The target is an acylphosphatase from an uncultured Agrobacterium species.

Target sequence: MIILGSLDTASFLPWINRHAAKLGLRQTIHHADQTRIDLILTGPLELIDAMEMGCSLGPISAWVDDIQRVEAVNESV

Starting minibinder sequence: SLAKYMAQLAVIRKEYDAFRLKMQKTFDALVDEYAALKGKGSSIADVLRKLAKLGKYVLRELKKIVKKKKKVQKPFWKEAKKIYGVDYSKINQ

In silico complex, binder last:
Amino acid sequence: MIILGSLDTASFLPWINRHAAKLGLRQTIHHADQTRIDLILTGPLELIDAMEMGCSLGPISAWVDDIQRVEAVNESV
Amino acid sequence: SLAKYMAQLAVIRKEYDAFRLKMQKTFDALVDEYAALKGKGSSIADVLRKLAKLGKYVLRELKKIVKKKKKVQKPFWKEAKKIYGVDYSKINQ
Repeated sequence: MIILGSLDTASFLPWINRHAAKLGLRQTIHHADQTRIDLILTGPLELIDAMEMGCSLGPISAWVDDIQRVEAVNESV
Repeated sequence: SLAKYMAQLAVIRKEYDAFRLKMQKTFDALVDEYAALKGKGSSIADVLRKLAKLGKYVLRELKKIVKKKKKVQKPFWKEAKKIYGVDYSKINQ
């Protein structure tokens, strides 16, 4: 998943960690800067969909222009 | 021109922030409900359905607001290019 916009990584990265944990998703942040966050989510598709919607909202300090889903979804036990 | 652009963006940013604050409350409540139900081993089917419905609505409405932002940005960039060219013409006079 790629998040694009005017991002505040200082607040967005902890936000991602909290919400992924509550939804029971594993997450890996490969890249994060003021305009882009590259994120891999692993877990049930319904929860990945919810996380994508949540990232579209983000913390109030961010402005998200687009989210692109480019990661392959792996099976989970 | 710049002041006009910034004023237009401020109006759109207000709408964006107000919508997000409202939706974040609902989203966070559903996420907390999911976590609580999962921890107890209770059924999560209803909360997942609510999350899916919220997700459709949020993504649709955010797209509308982002489209409004683009409508303001495109004329501003065209005007900035025009002003830059006009400035060179005035200097050459």

Every structure and every effect reported here rests on a computed prediction of the interface, not on a measurement.

The first mutant carries M23W, in the binder's first helix, which seems to enhance predicted affinity. The methionine rests against target L57, whereas the tryptophan only grazes it, so its own contact does not explain the gain. The benefit may lie in adjustments elsewhere: binder L59 and L62 now reach target E52 and L57 respectively, and binder Q24 shifts from target L57 to W15, which binder F27 gives up. M23W becomes part of the baseline.

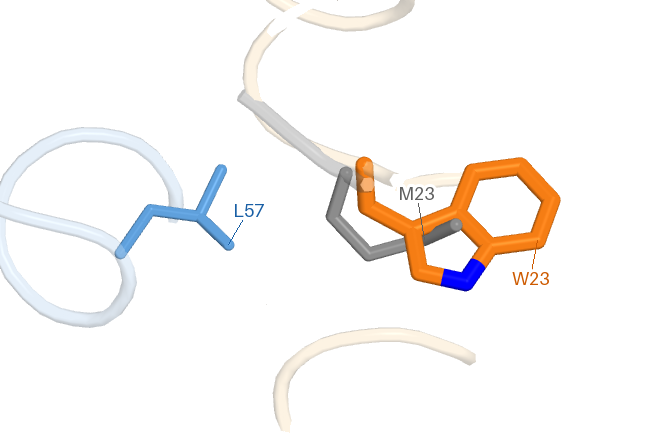
M23W beside target L57, with the old side chain in gray, the new one in orange and the target in blue. Each close-up shows one of several predicted models, with close polar atoms joined by dashes; some don't hold up in repeat predictions, and the text doesn't count them.

Once F27Y is in the first helix, affinity is expected to be about the same. Both rings lie against target H19, M53, G54 and L57, and the tyrosine adds a hydrogen bond to the backbone of target A50. That bond may only repay the cost of taking a hydroxyl out of water. The baseline keeps F27.

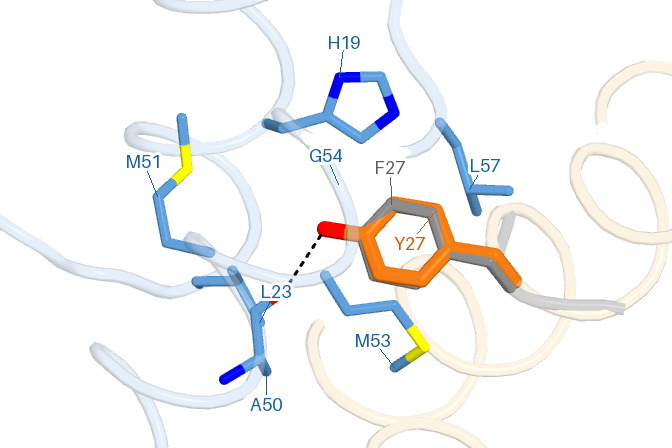
F27Y among target H19, A50, M53, G54 and L57.

Binding to the target under L54F, in the second helix, is predicted to be impaired. Leucine and phenylalanine both touch target M53, so the ring finds no new partner. Binder L59 loses target E52, and binder F27 replaces Q24 against target W15. The extra bulk probably disturbs the surrounding fit, and L54 stays.

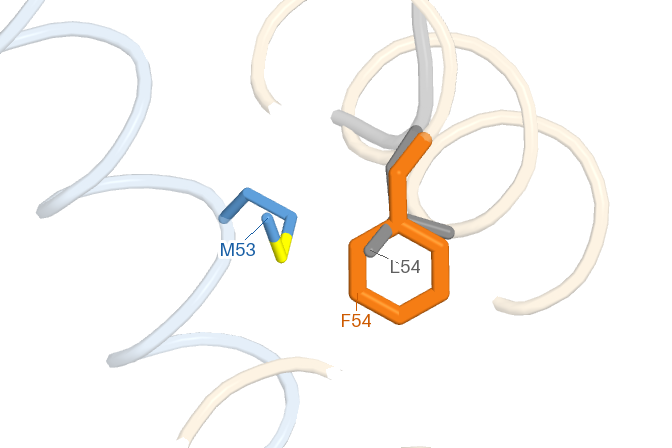
L54F beside target M53.

F27N seems to diminish predicted affinity. Of the target residues that the phenylalanine covers, asparagine keeps L57 and gives up H19, M53 and G54. Farther along the first helix, binder D28 loses its hydrogen bond to target H19 and binder A35 leaves target K22. A small polar side chain appears to be a poor match for this largely nonpolar patch, and the mutation is dropped.

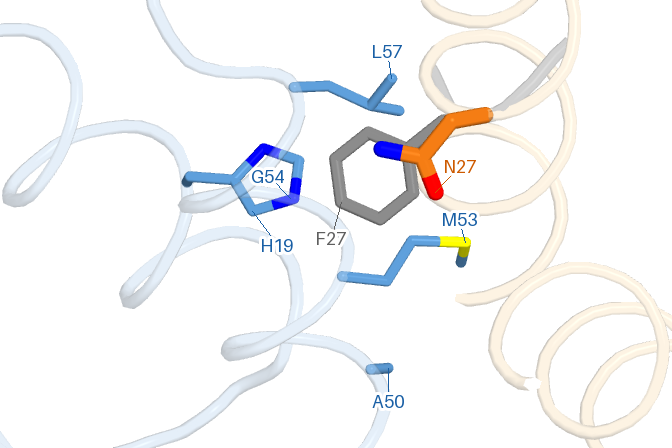
F27N with target H19, A50, M53, G54 and L57.

Once R20M is in the first helix, modelled affinity is far lower. The arginine hydrogen-bonds to the backbone of target L57, P59, I60 and A62, while also lying against L57 and I60. Methionine retains only the nonpolar contact with L57, and binder D17 comes away from target I60 as well. The likely cause is that the backbone carbonyls in and beside this target loop need hydrogen-bond donors, which the methionine side chain lacks. R20 is retained.

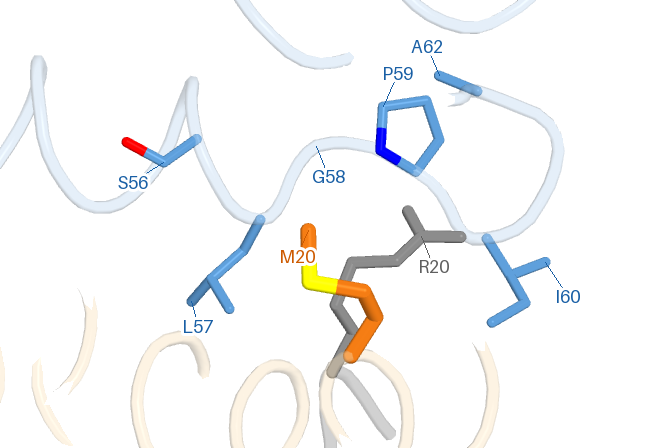
R20M with target L57, G58, P59, I60 and A62.

Predicted binding under L51M, in the second helix, is essentially preserved. The leucine touches target A50, the methionine touches target L23 instead, and binder A35 loses its contact with target K22. One hydrophobic contact apparently substitutes for another. With no clear advantage in the exchange, the baseline keeps its leucine.

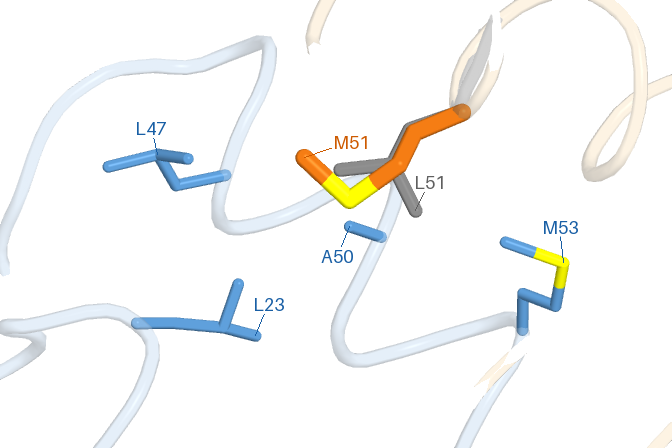
L51M among target L23, L47, A50 and M53.

L21H, in the first helix, seems to weaken computed affinity. The histidine still meets target I60, as the leucine does, but binder D17 loses that same residue, and target W15 passes from binder Q24 to F27. A polar imidazole is plausibly a poorer partner for isoleucine than an aliphatic side chain is. L21 remains.

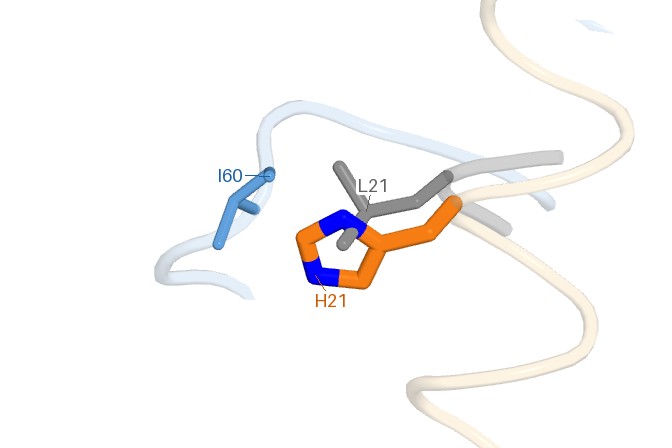
L21H beside target I60.

With R20V in the sequence, affinity is expected to be lower. Valine touches target L57 but makes none of the arginine's backbone hydrogen bonds and does not reach target I60. Binder F19 and W23 close in on target L57, which might be why the penalty is milder than with methionine. Both replacements suggest that nonpolar contact cannot stand in for the arginine's polar network, so the baseline is unchanged.

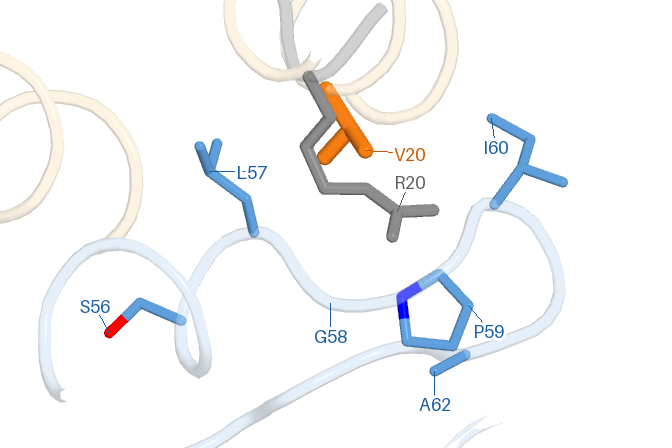
R20V with target L57, G58, P59, I60 and A62.

Modelled binding under L59T, in the second helix, is impaired. The leucine leans on target E52, while the threonine has no lasting contact with the target. Binder F27 picks up target W15, but that does not make up the difference. Threonine is probably too short to reach the nonpolar stem of the glutamate, and the mutant is set aside.

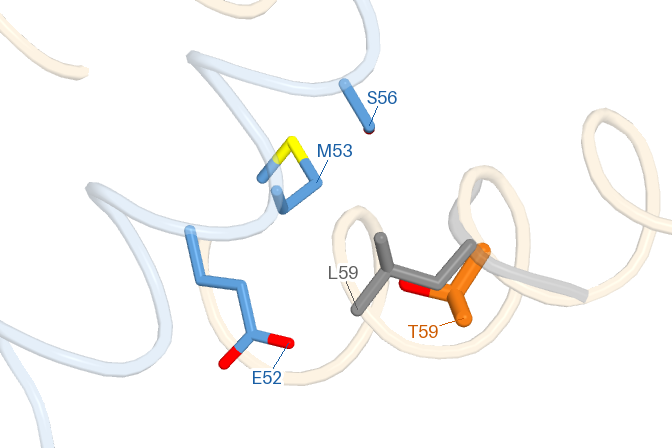
L59T with target E52, M53 and S56.

F27M seems to leave predicted affinity intact. Methionine keeps the ring's contacts with target H19, M53, G54 and L57 and adds target W15, while binder L51 loses target A50. Taken with the tyrosine and asparagine mutants, this suggests that position 27 needs a large, mostly hydrophobic side chain, which does not have to be aromatic. Phenylalanine stays in the baseline.

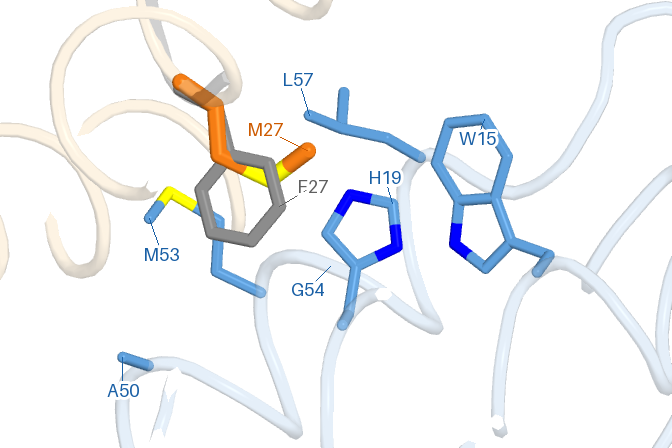
F27M among target W15, H19, M53, G54 and L57.

Once Q24S is in the first helix, computed affinity is lower. The glutamine lies against target W15 and hydrogen-bonds to the backbone of target G58. Serine does neither and only brushes target L57 and G58, leaving W15 to binder F27. The position appears to need a side chain long enough to span the gap to the target, and serine is not adopted.

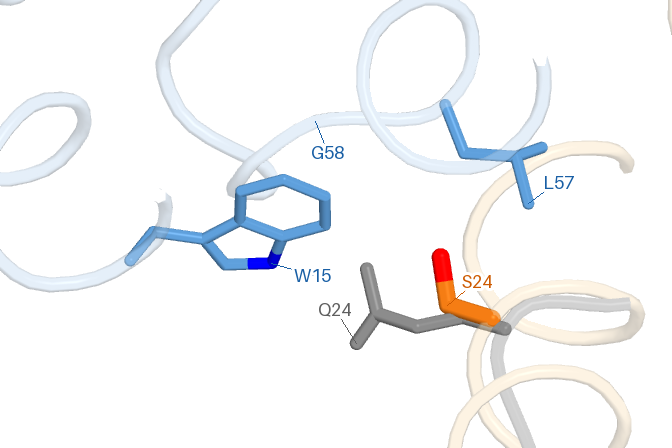
Q24S with target W15, L57 and G58.

Binding to the target under L62F, in the second helix, is predicted to be impaired. The leucine sits against target S56 and L57, and the phenylalanine keeps S56 but trades L57 for V64. The surrounding contacts shift too: binder Y16 gains a hydrogen bond to the backbone of target S56, and binder F19 and W23 settle against target L57, while binder D17, Q24 and L59 lose target I60, W15 and E52 respectively. The ring may be too bulky to fit without displacing the binder, so the baseline keeps L62.

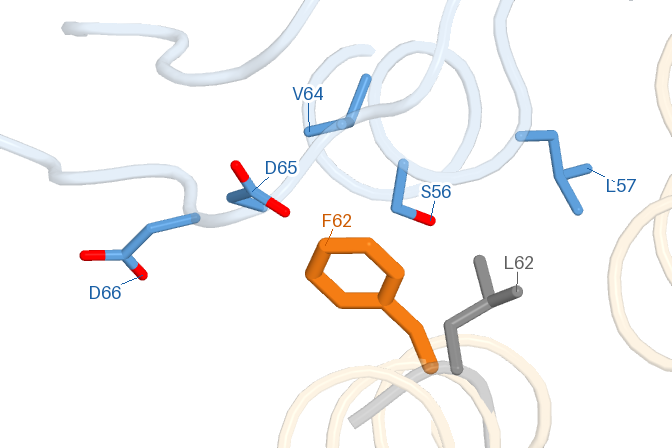
L62F with target S56, L57 and V64.

Q24R seems to enhance predicted affinity. Arginine gives up the glutamine's hydrogen bond to target G58, but it keeps the contact with target W15 and adds one with target L57. Its long stem offers nonpolar surface, and its positive charge may interact favorably with the tryptophan ring. Alongside the serine result, this suggests that reach matters more here than that particular hydrogen bond. Q24R joins M23W in the baseline.

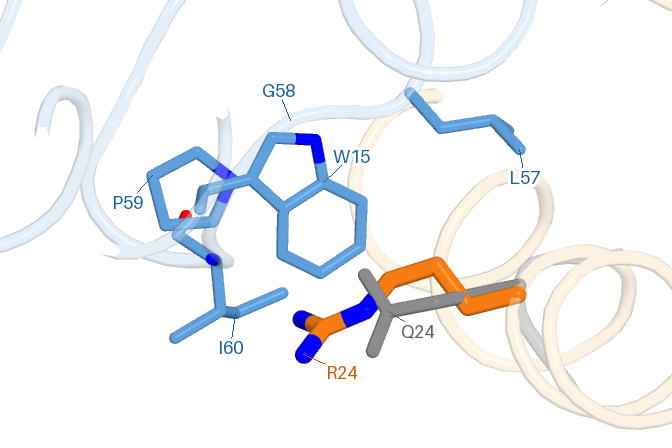
Q24R with target W15, L57 and G58.

Once D28F is in the first helix, affinity is expected to be higher. The aspartate hydrogen-bonds to target H19, whereas the phenylalanine lies against both target H19 and W15. Binder R24 loses target L57 but stays on W15. Covering two aromatic side chains with a nonpolar ring is probably worth more than a hydrogen bond that must compete with water. D28F is carried into the baseline.

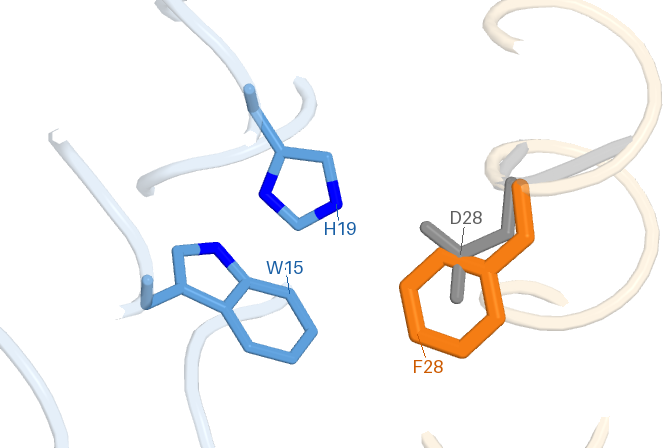
D28F beside target W15 and H19.

Computed binding under D17A, in the first helix, is impaired. The aspartate touches target I60, and the alanine keeps no consistent hold on the target. One helical turn away, binder R13 also loses its hydrogen bonds to the backbone of target I60 and A62, along with its contact with target W63. The aspartate's negative charge may help hold that arginine in position, which would make it matter beyond its own contact. D17 is kept.

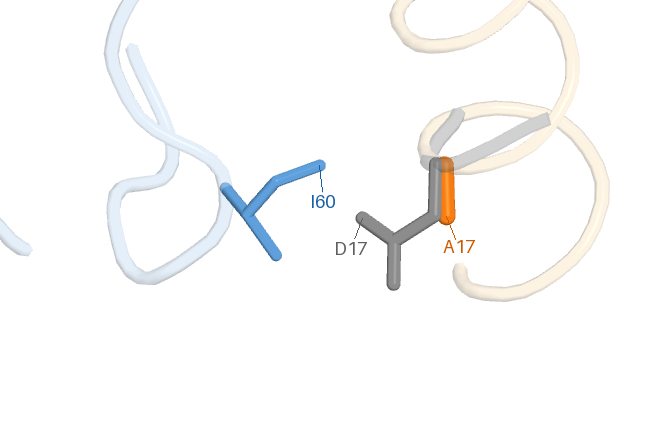
D17A beside target I60.

A35P, in the first helix, seems to diminish predicted affinity sharply. In this baseline the alanine only skims target K22, and the proline presses against it more fully, so the contacts do not account for the loss. The likelier cause lies in the binder's backbone: proline lacks the amide hydrogen needed for a helical hydrogen bond and tends to bend or break a helix. A35 stays.

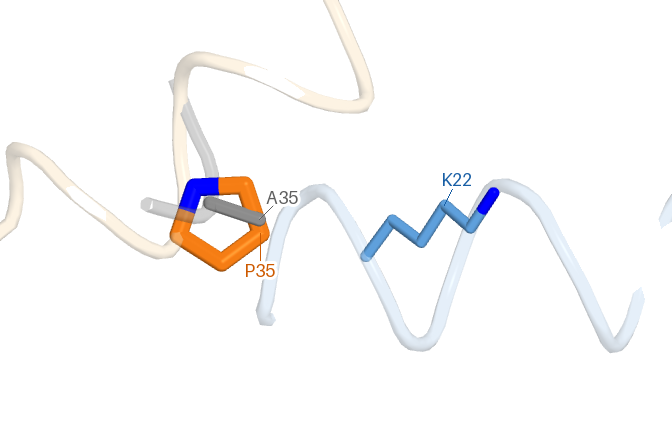
A35P beside target K22.

The best design overall carries M23W, Q24R and D28F. It is predicted to bind far better than the starting minibinder, and its interface is modelled with confidence.

Final minibinder sequence: SLAKYMAQLAVIRKEYDAFRLKWRKTFFALVDEYAALKGKGSSIADVLRKLAKLGKYVLRELKKIVKKKKKVQKPFWKEAKKIYGVDYSKINQ

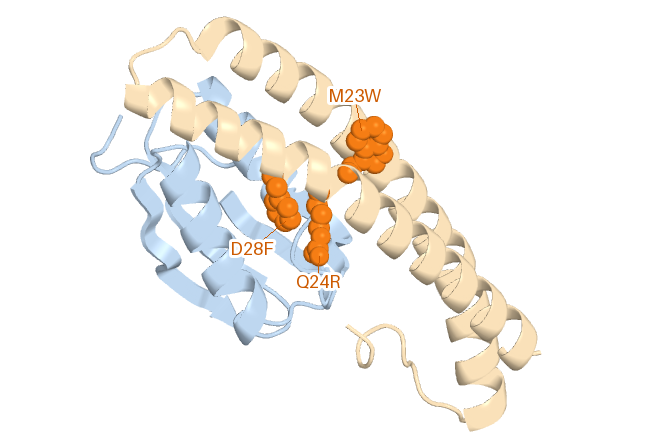
The whole final complex, with the target in pale blue, the binder in pale orange and the side chains from M23W, Q24R and D28F as orange spheres.

The predictions favor a binder that offers hydrogen-bond donors to the target backbone between L57 and A62 and covers the neighboring helices with nonpolar side chains. Arginine at binder position 20 is the main polar anchor, and binder R13 bonds to the same stretch. Aspartate at 17 appears to support R13, and together with leucine at 21 it covers target I60. Binder position 27 calls for a large, mostly hydrophobic residue over target H19, M53, G54 and L57, with phenylalanine, tyrosine and methionine about equal. Target W15 is best served by a long side chain such as arginine at binder position 24 and by phenylalanine at 28, which also covers target H19. Tryptophan is preferred to methionine at binder position 23, although its effect seems indirect.

In the binder's second helix, the predictions favor leucine at 54, 59 and 62, facing target E52, M53, S56 and L57, and accept either leucine or methionine at 51. The modelled interface also includes binder Y16 against target W63 and V64, and salt bridges from binder D32 to target K22 and from binder K69 to target D65, though no mutant tests their worth. On the computed evidence, the binder changes to avoid are a nonpolar replacement for R20 and a proline at 35 above all, followed by small side chains at 17, 24, 27 or 59, histidine at 21, and phenylalanine at 54 or 62.